Researcher: What is the starting design, and how does it sit? The target is a carrier domain-containing protein from Actinomycetes, and the binder is a nanobody.

Target: MADDRQPWQLKIDKEAPSMTEPATAVPVPEPDDVLTGLRDALTDVLDADDLAKIDVGAVDARTPLLSLPVDSLALMELMTRIEDRFRVYIPEDRAYAFTTVGEVVDYVRDKAAAKAARKQG

Starting nanobody: EVKLVESGGGLVQPGGSLRLSCAASGFTISGILMGWYRQTPGKQRDLVADITRGDDISYGDSVKGRFTISRDNTKNTVYLQMNSLKPEDTAVYYCAAVRYDHGITIYWGQGTQVTVSS

Here is the predicted structure of the unmutated complex.
Amino acid sequence: MADDRQPWQLKIDKEAPSMTEPATAVPVPEPDDVLTGLRDALTDVLDADDLAKIDVGAVDARTPLLSLPVDSLALMELMTRIEDRFRVYIPEDRAYAFTTVGEVVDYVRDKAAAKAARKQG
Amino acid sequence: EVKLVESGGGLVQPGGSLRLSCAASGFTISGILMGWYRQTPGKQRDLVADITRGDDISYGDSVKGRFTISRDNTKNTVYLQMNSLKPEDTAVYYCAAVRYDHGITIYWGQGTQVTVSS
């Protein structure tokens, strides 16, 4: 497959995207920061009886969401708190599609990265 | 070693269609946020479409409903199907790979020209 671009197109049109410093907008949160946010949200959303059923500190990326004492209403409130904390949007049908805590973490980080990428350039 | 090569650009009449391809080498796209951006002279680079590693897709407002981003992990390639093209879609189209393990790094292809003109 031949590259038929002229040399001047490669140099002149090359606003060469460069390796850049992290974006000046909201940085992409680290996995542990999102996980902390999720643990904080669980503590806020669950009542004392449900909190007593789990070790919130042991919740990690491999934890199945179905293993948590979170019904549909609690799930939506949990996702709302994640949205607010990390400035991401989680559609309702997407919220029901998550199976593990790690999928939520990945989603938040991907959306933050997409937002940051739009601002660079 | 990281390389993105766009193809499929060209001259097309209004209402026509084009399919852009972005072949990646030096990394696998399955774990990477991938996107298409476009730029016209004197303007900022605009988001056209992106797709997360979980296949969550976003489009720019002006192309929603007309353009479709997709990925083929077996070919390590991202596509942009562009339908119902308008003169306003004329731009250089860039493929982007976004890594964020240690801050944000964006790898850009060299771009492919799309020209929509009667």
């Amino acid at each position: 497959m031949a590259d038929d671009r002229q040399p001047w197109q490669l140099k002149i049109d090359k606003e060469a995207p460069s390796m850049t410093e992290p974006a000046t907008a909201v940085p992409v949160p680290e996995p542990d920061d999102v996980l902390t946010g999720l643990r904080d949200a669980l503590t806020d959303v669950l009542d004392a009886d449900d909190l007593a059923k789990i070790d919130v500190g042991a919740v990690d990326a491999r934890t199945p969401l179905l293993s948590l004492p979170v019904d549909s209403l609690a799930l939506m409130e949990l996702m709302t708190r994640i949205e607010d904390r990390f400035r991401v949007y989680i559609p309702e049908d997407r919220a029901y599609a998550f199976t593990t805590v790690g999928e939520v973490v990945d989603y938040v980080r991907d959306k933050a990265a997409a937002k940051a990428a739009r601002k660079q350039g | 070693e990281v390389k993105l090569v766009e193809s499929g650009g060209g001259l097309v009449q209004p209402g026509g269609s084009l399919r852009l391809s972005c072949a990646a080498s030096g990394f696998t796209i399955s774990g990477i946020l991938m996107g298409w951006y476009r730029q016209t002279p004197g303007k900022q680079r605009d988001l056209v479409a992106d797709i997360t590693r979980g296949d969550d897709i976003s489009y720019g407002d002006s192309v929603k409903g007309r353009f479709t981003i997709s990925r083929d992990n077996t070919k390590n390639t991202v596509y942009l199907q562009m339908n119902s093209l308008k003169p306003e879609d004329t731009a250089v189209y860039y493929c982007a790979a976004v890594r964020y393990d240690h801050g944000i790094t964006i790898y850009w292809g060299q771009g492919t020209q799309v020209t929509v003109s009667s």

Modeller: Every structure and outcome here is computed, with no experimental confirmation. Numbering is sequential along each chain.

The nanobody lies along the target's C-terminal helix. Around CDR2, its Asp50 forms a salt bridge with target Arg118, its Arg53 with target Asp106 and Asp110, and its Asp56 with target Arg94. Its Leu33, in CDR1, covers target Ala113 and Ala114. In CDR3, Val98, Tyr100, Ile104 and Ile106 line an alanine-rich stretch of the helix and nearby target Val28.

Researcher: How does L33P with Y100G and I104L rank against the start?

Modeller: The start is predicted to bind far more strongly. The variant has no reliable placement. Proline and glycine probably strip packing from around target Ala113, though the three changes cannot be separated.

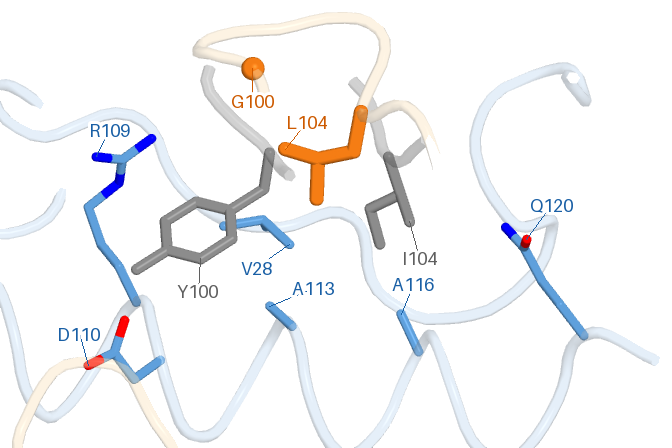
I104L and Y100G on the earlier pose near target Val28 and Ala113, with old side chains gray, new ones orange and target residues blue. In every panel, a dashed line is a polar contact in that particular model; the text counts only contacts that most of the models share.

Researcher: Would R99K with I106L disrupt binding?

Modeller: Yes, predicted binding weakens, and the pose is uncertain. Binder Arg99 has no stable contact, whereas Ile106 rests on target Ala117 and Gln120, where leucine's different branching may fit less well.

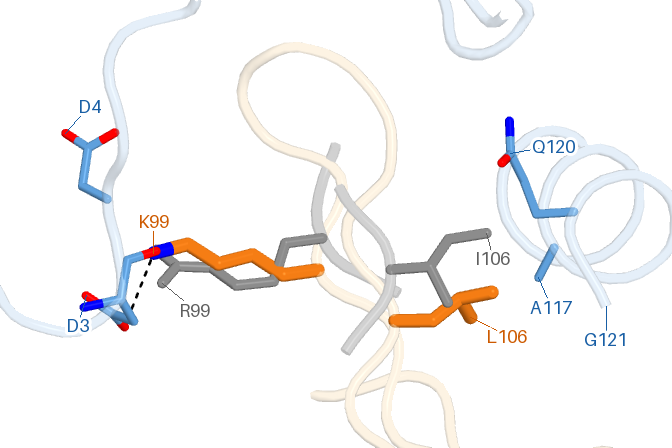
I106L and R99K, with target Asp3, Asp4, Ala117 and Gln120.

Researcher: Is the binder improved by D56V with R99E?

Modeller: It appears not; modelled binding worsens, with no dependable pose. Valine cannot keep the salt bridge to target Arg94, and the charge reversal in CDR3 may also matter.

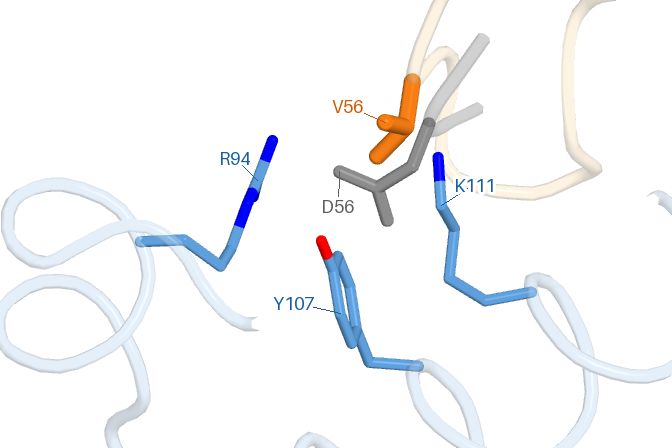
D56V beside target Arg94, Tyr107 and Lys111.

Researcher: Which binds more tightly, the running best or a variant with L33K, D56Q and T105M?

Modeller: The running best, by a wide predicted margin. The variant's position is unresolved, but lysine would bring charge against target Ala113 and Ala114, and glutamine removes the charge facing target Arg94.

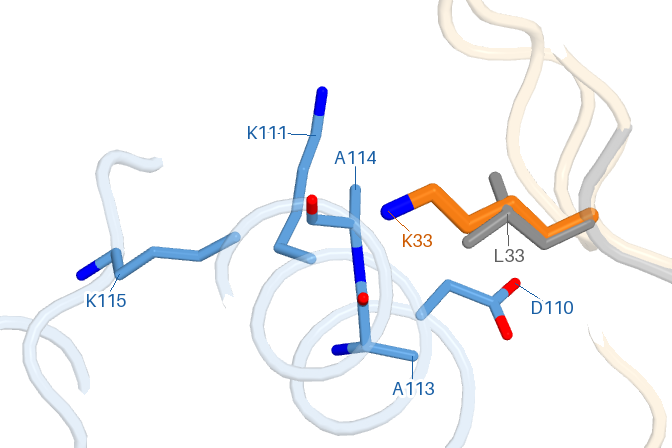
L33K on the earlier pose, near target Ala113 and Ala114.

Researcher: Does Y100D with I106S lose or gain affinity?

Modeller: It loses much predicted affinity and finds no clear pose. Both changes give up hydrophobic surface, and aspartate might repel target Asp110, to which the tyrosine hydrogen-bonds.

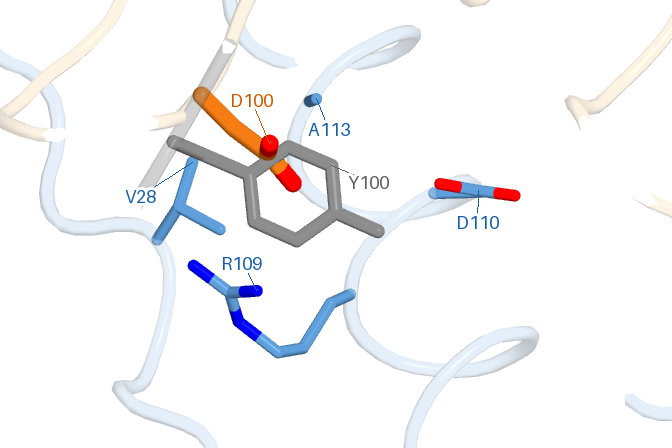
Y100D near target Val28, Arg109, Asp110 and Ala113.

Researcher: Rank R53S, R99K and I106L together against the running best.

Modeller: The running best is predicted to be far stronger. There is no trustworthy pose, but the drop exceeds that for R99K and I106L alone, suggesting that binder Arg53's salt bridges matter.

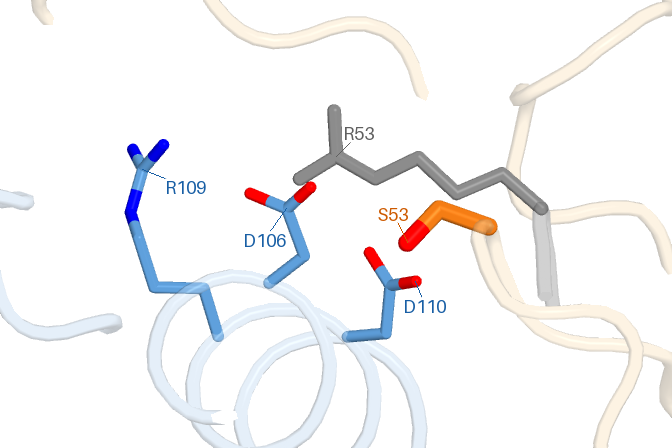
R53S on the earlier pose, beside target Asp106, Arg109 and Asp110.

Researcher: Would T52V, D56S and Y100F disrupt binding?

Modeller: Yes, severely in the prediction, leaving the placement unsettled. The binder gives up its charge opposite target Arg94 and two hydroxyls near target Asp110; any of these losses could contribute.

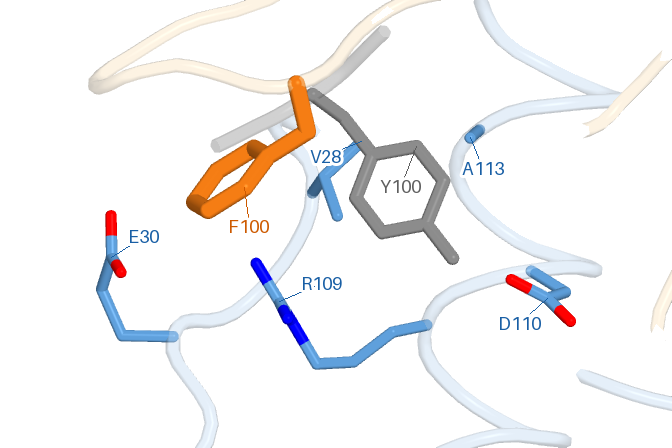
Y100F on the earlier pose, near target Val28, Arg109 and Asp110.

Researcher: Do R53N, I104F and I106L improve the binder?

Modeller: It appears not; computed binding is far worse. Asparagine lacks the charge that pairs with the target aspartates. Without a credible pose, the fit of the two CDR3 changes is unknown.

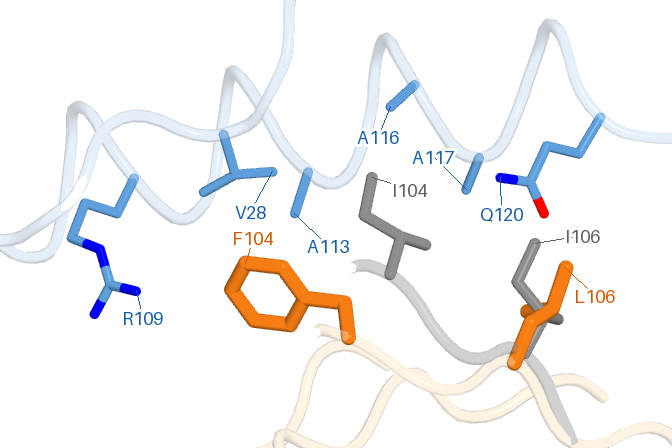
I104F and I106L on the earlier pose, near target Val28, Ala116, Ala117 and Gln120.

Researcher: Compare the D50H, R53N and S58Y variant with the running best. Which binds more tightly?

Modeller: The running best is expected to, by far. The variant has no convincing placement, plausibly because it sacrifices salt bridges to target Arg118, Asp106 and Asp110 at once.

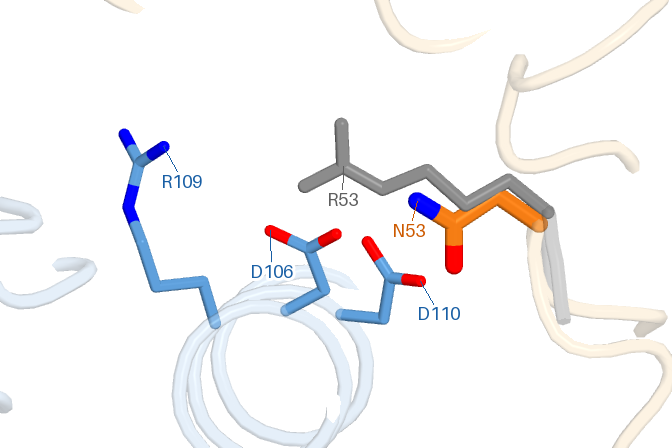
R53N on the earlier pose, facing target Asp106, Arg109 and Asp110.

Researcher: Does combining I29V, I104F and T105I lose or gain affinity?

Modeller: It gains predicted affinity, and all three changes enter the running best. The pose shifts. Binder Ile104 touches target Val28 and Ala116; phenylalanine keeps these and adds Ala113, Ala117 and Gln120. Small alanines plausibly leave room for a broad ring against the helix. Binder positions 29 and 105 have no stable contact before or after, but may help indirectly.

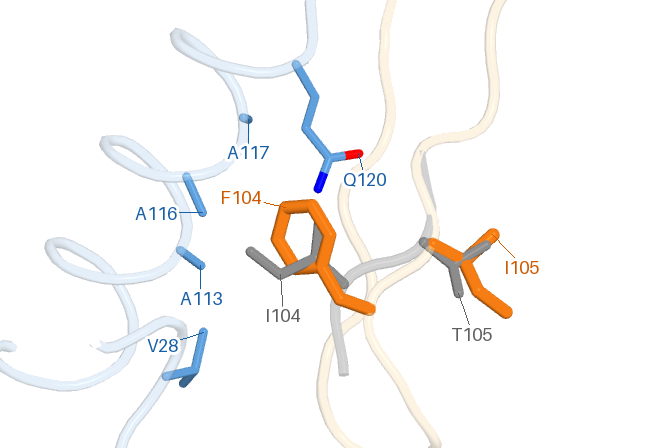
I104F and T105I near target Val28, Ala113 and Ala117, with the old binder laid onto the new pose.

Researcher: Where does G54F with S58H and D101S rank?

Modeller: Below the running best in predicted strength. In a shifted pose, binder Phe54 packs against target Arg94, Asp106, Tyr107 and Asp110, where glycine made only glancing contact, and binder His58 meets target Arg118. However, binder Asp56 stops packing against Arg94, and position 101 loses its faint touch on target Arg109. The ring may disturb the charged patch, but the contacts do not clearly explain the loss.

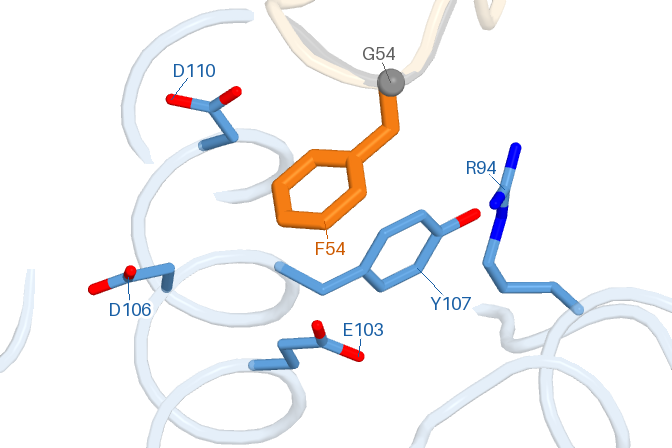
G54F near target Arg94, Asp106, Tyr107 and Asp110, with the old binder laid onto the new pose.

Researcher: Would Y100L with D101E disrupt binding?

Modeller: Yes, modelled binding weakens. Leucine still touches target Arg109 and Ala113, but loses tyrosine's contacts with Val28 and Asp110, including the hydrogen bond. Binder Glu101 finds no lasting partner, while binder Val98 and Trp108 lose their packing against target Ala117 and Gly121. Either change could be responsible.

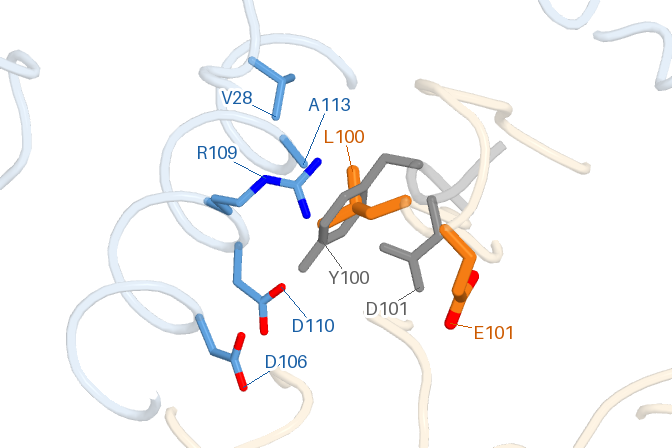
Y100L and D101E near target Val28, Arg109, Asp110 and Ala113.

Researcher: Is the binder improved by I32T with Y100L?

Modeller: It appears so; predicted binding strengthens, and both changes join the running best. Leucine makes the same reduced contacts as in the previous step, and binder position 32 has no steady contact either way, so contacts do not explain the gain. The accompanying change seems decisive: Thr32 may help indirectly, Glu101 may hurt, or both.

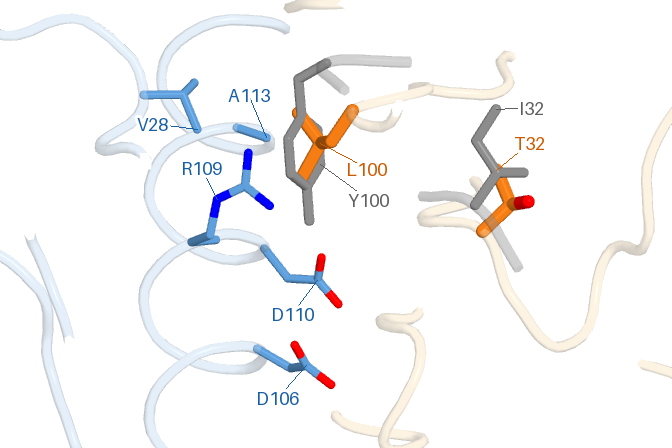
Y100L and I32T, with target Val28, Arg109, Asp110 and Ala113.

Researcher: Which binds more tightly, the running best or T52S with R53S?

Modeller: The running best, by a large computed margin. Binder Ser52 still rests on target Asp110, and Ser53 hydrogen-bonds to it, but the salt bridges to Asp106 and Asp110 vanish. Binder Phe104 also leaves target Gln120. A neutral hydroxyl seems a poor substitute for a positive charge spanning two carboxylates.

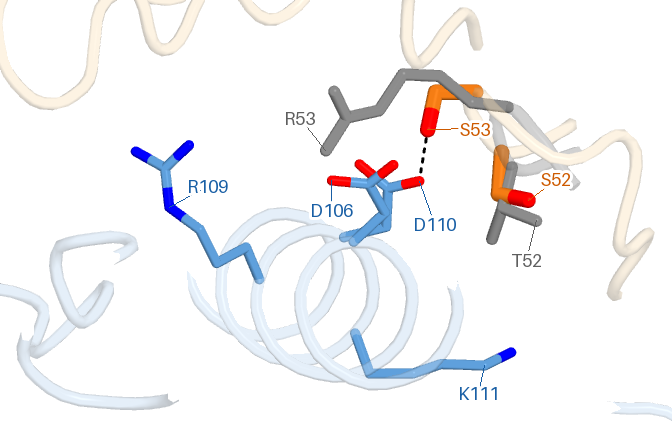
R53S and T52S beside target Asp106, Arg109 and Asp110.

Researcher: Does L100Y with F104I lose or gain affinity?

Modeller: It loses predicted affinity. Tyrosine recovers its hydrogen bonds to target Arg109 and Asp110, yet isoleucine misses target Val28 and Ala117, which phenylalanine reaches. That suggests the ring at binder position 104 is useful, without isolating it.

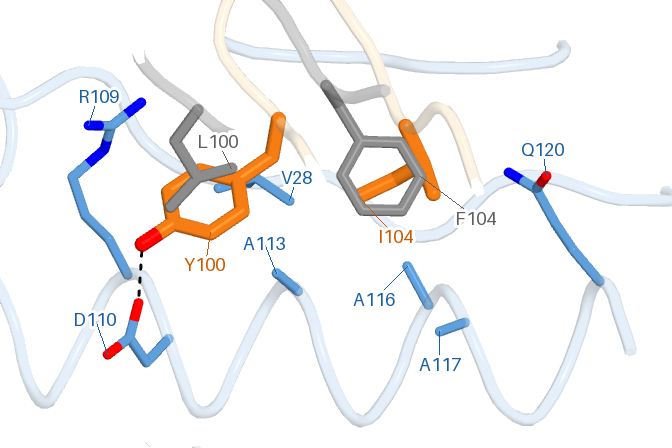
F104I and L100Y near target Val28, Arg109, Asp110 and Ala117.

Researcher: Rank T32I with R53S against the running best.

Modeller: The running best is predicted to bind more strongly. The pose shifts and binder Leu100 gains a backbone hydrogen bond to target Arg109, while binder position 32 still lacks a stable contact. Again the salt bridges from binder position 53 disappear, a likely cause, as does Phe104's contact with target Gln120.

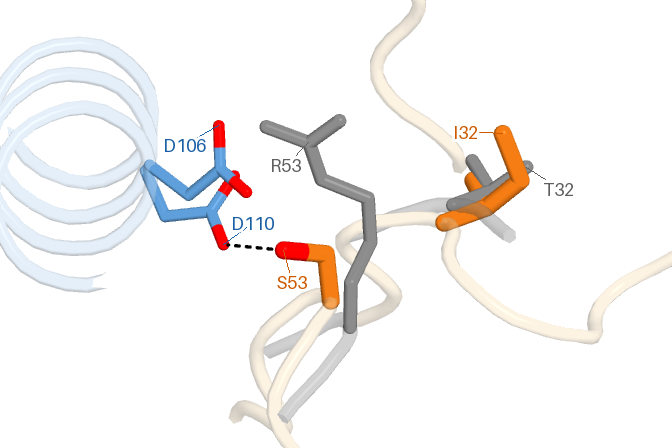
R53S and T32I with target Asp106 and Asp110, the old binder laid onto the new pose.

Researcher: Which design is best overall?

Modeller: The one carrying I29V, I32T, Y100L, I104F and T105I. Its predicted binding is far better than the start's, with moderate confidence in the interface.

Final nanobody: EVKLVESGGGLVQPGGSLRLSCAASGFTVSGTLMGWYRQTPGKQRDLVADITRGDDISYGDSVKGRFTISRDNTKNTVYLQMNSLKPEDTAVYYCAAVRLDHGFIIYWGQGTQVTVSS

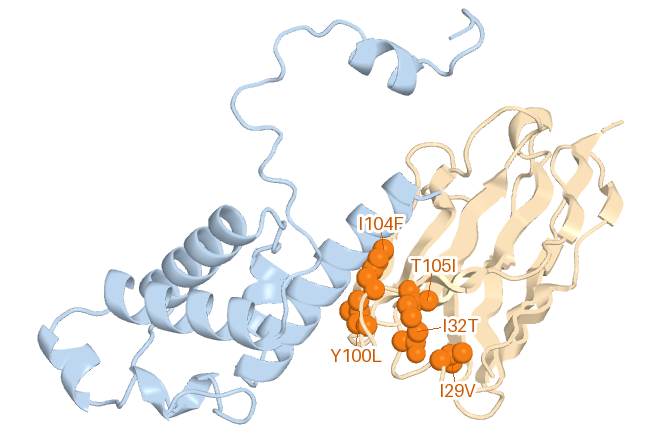
The final complex, with the target pale blue, the binder pale orange and side chains that differ from the start as orange spheres.

Researcher: What does this target want from a binder?

Modeller: The predictions favor matched charges beside hydrophobic packing. On the binder, that means positive Arg53 facing target Asp106 and Asp110, the best-supported pairing, plus negative Asp50 and Asp56 facing target Arg118 and Arg94.

Over the target's alanine-rich face, they favor nonpolar binder residues Leu33 and Ile106 and aromatic Phe104. Binder position 100 can do without tyrosine's hydroxyl, as leucine serves alongside Thr32. Because the changes come in groups, these preferences are inferences.

The predictions disfavor combinations that remove salt bridges, put charge or very small side chains over the alanines, or add bulk at binder positions 54 and 58, even when that creates new contacts.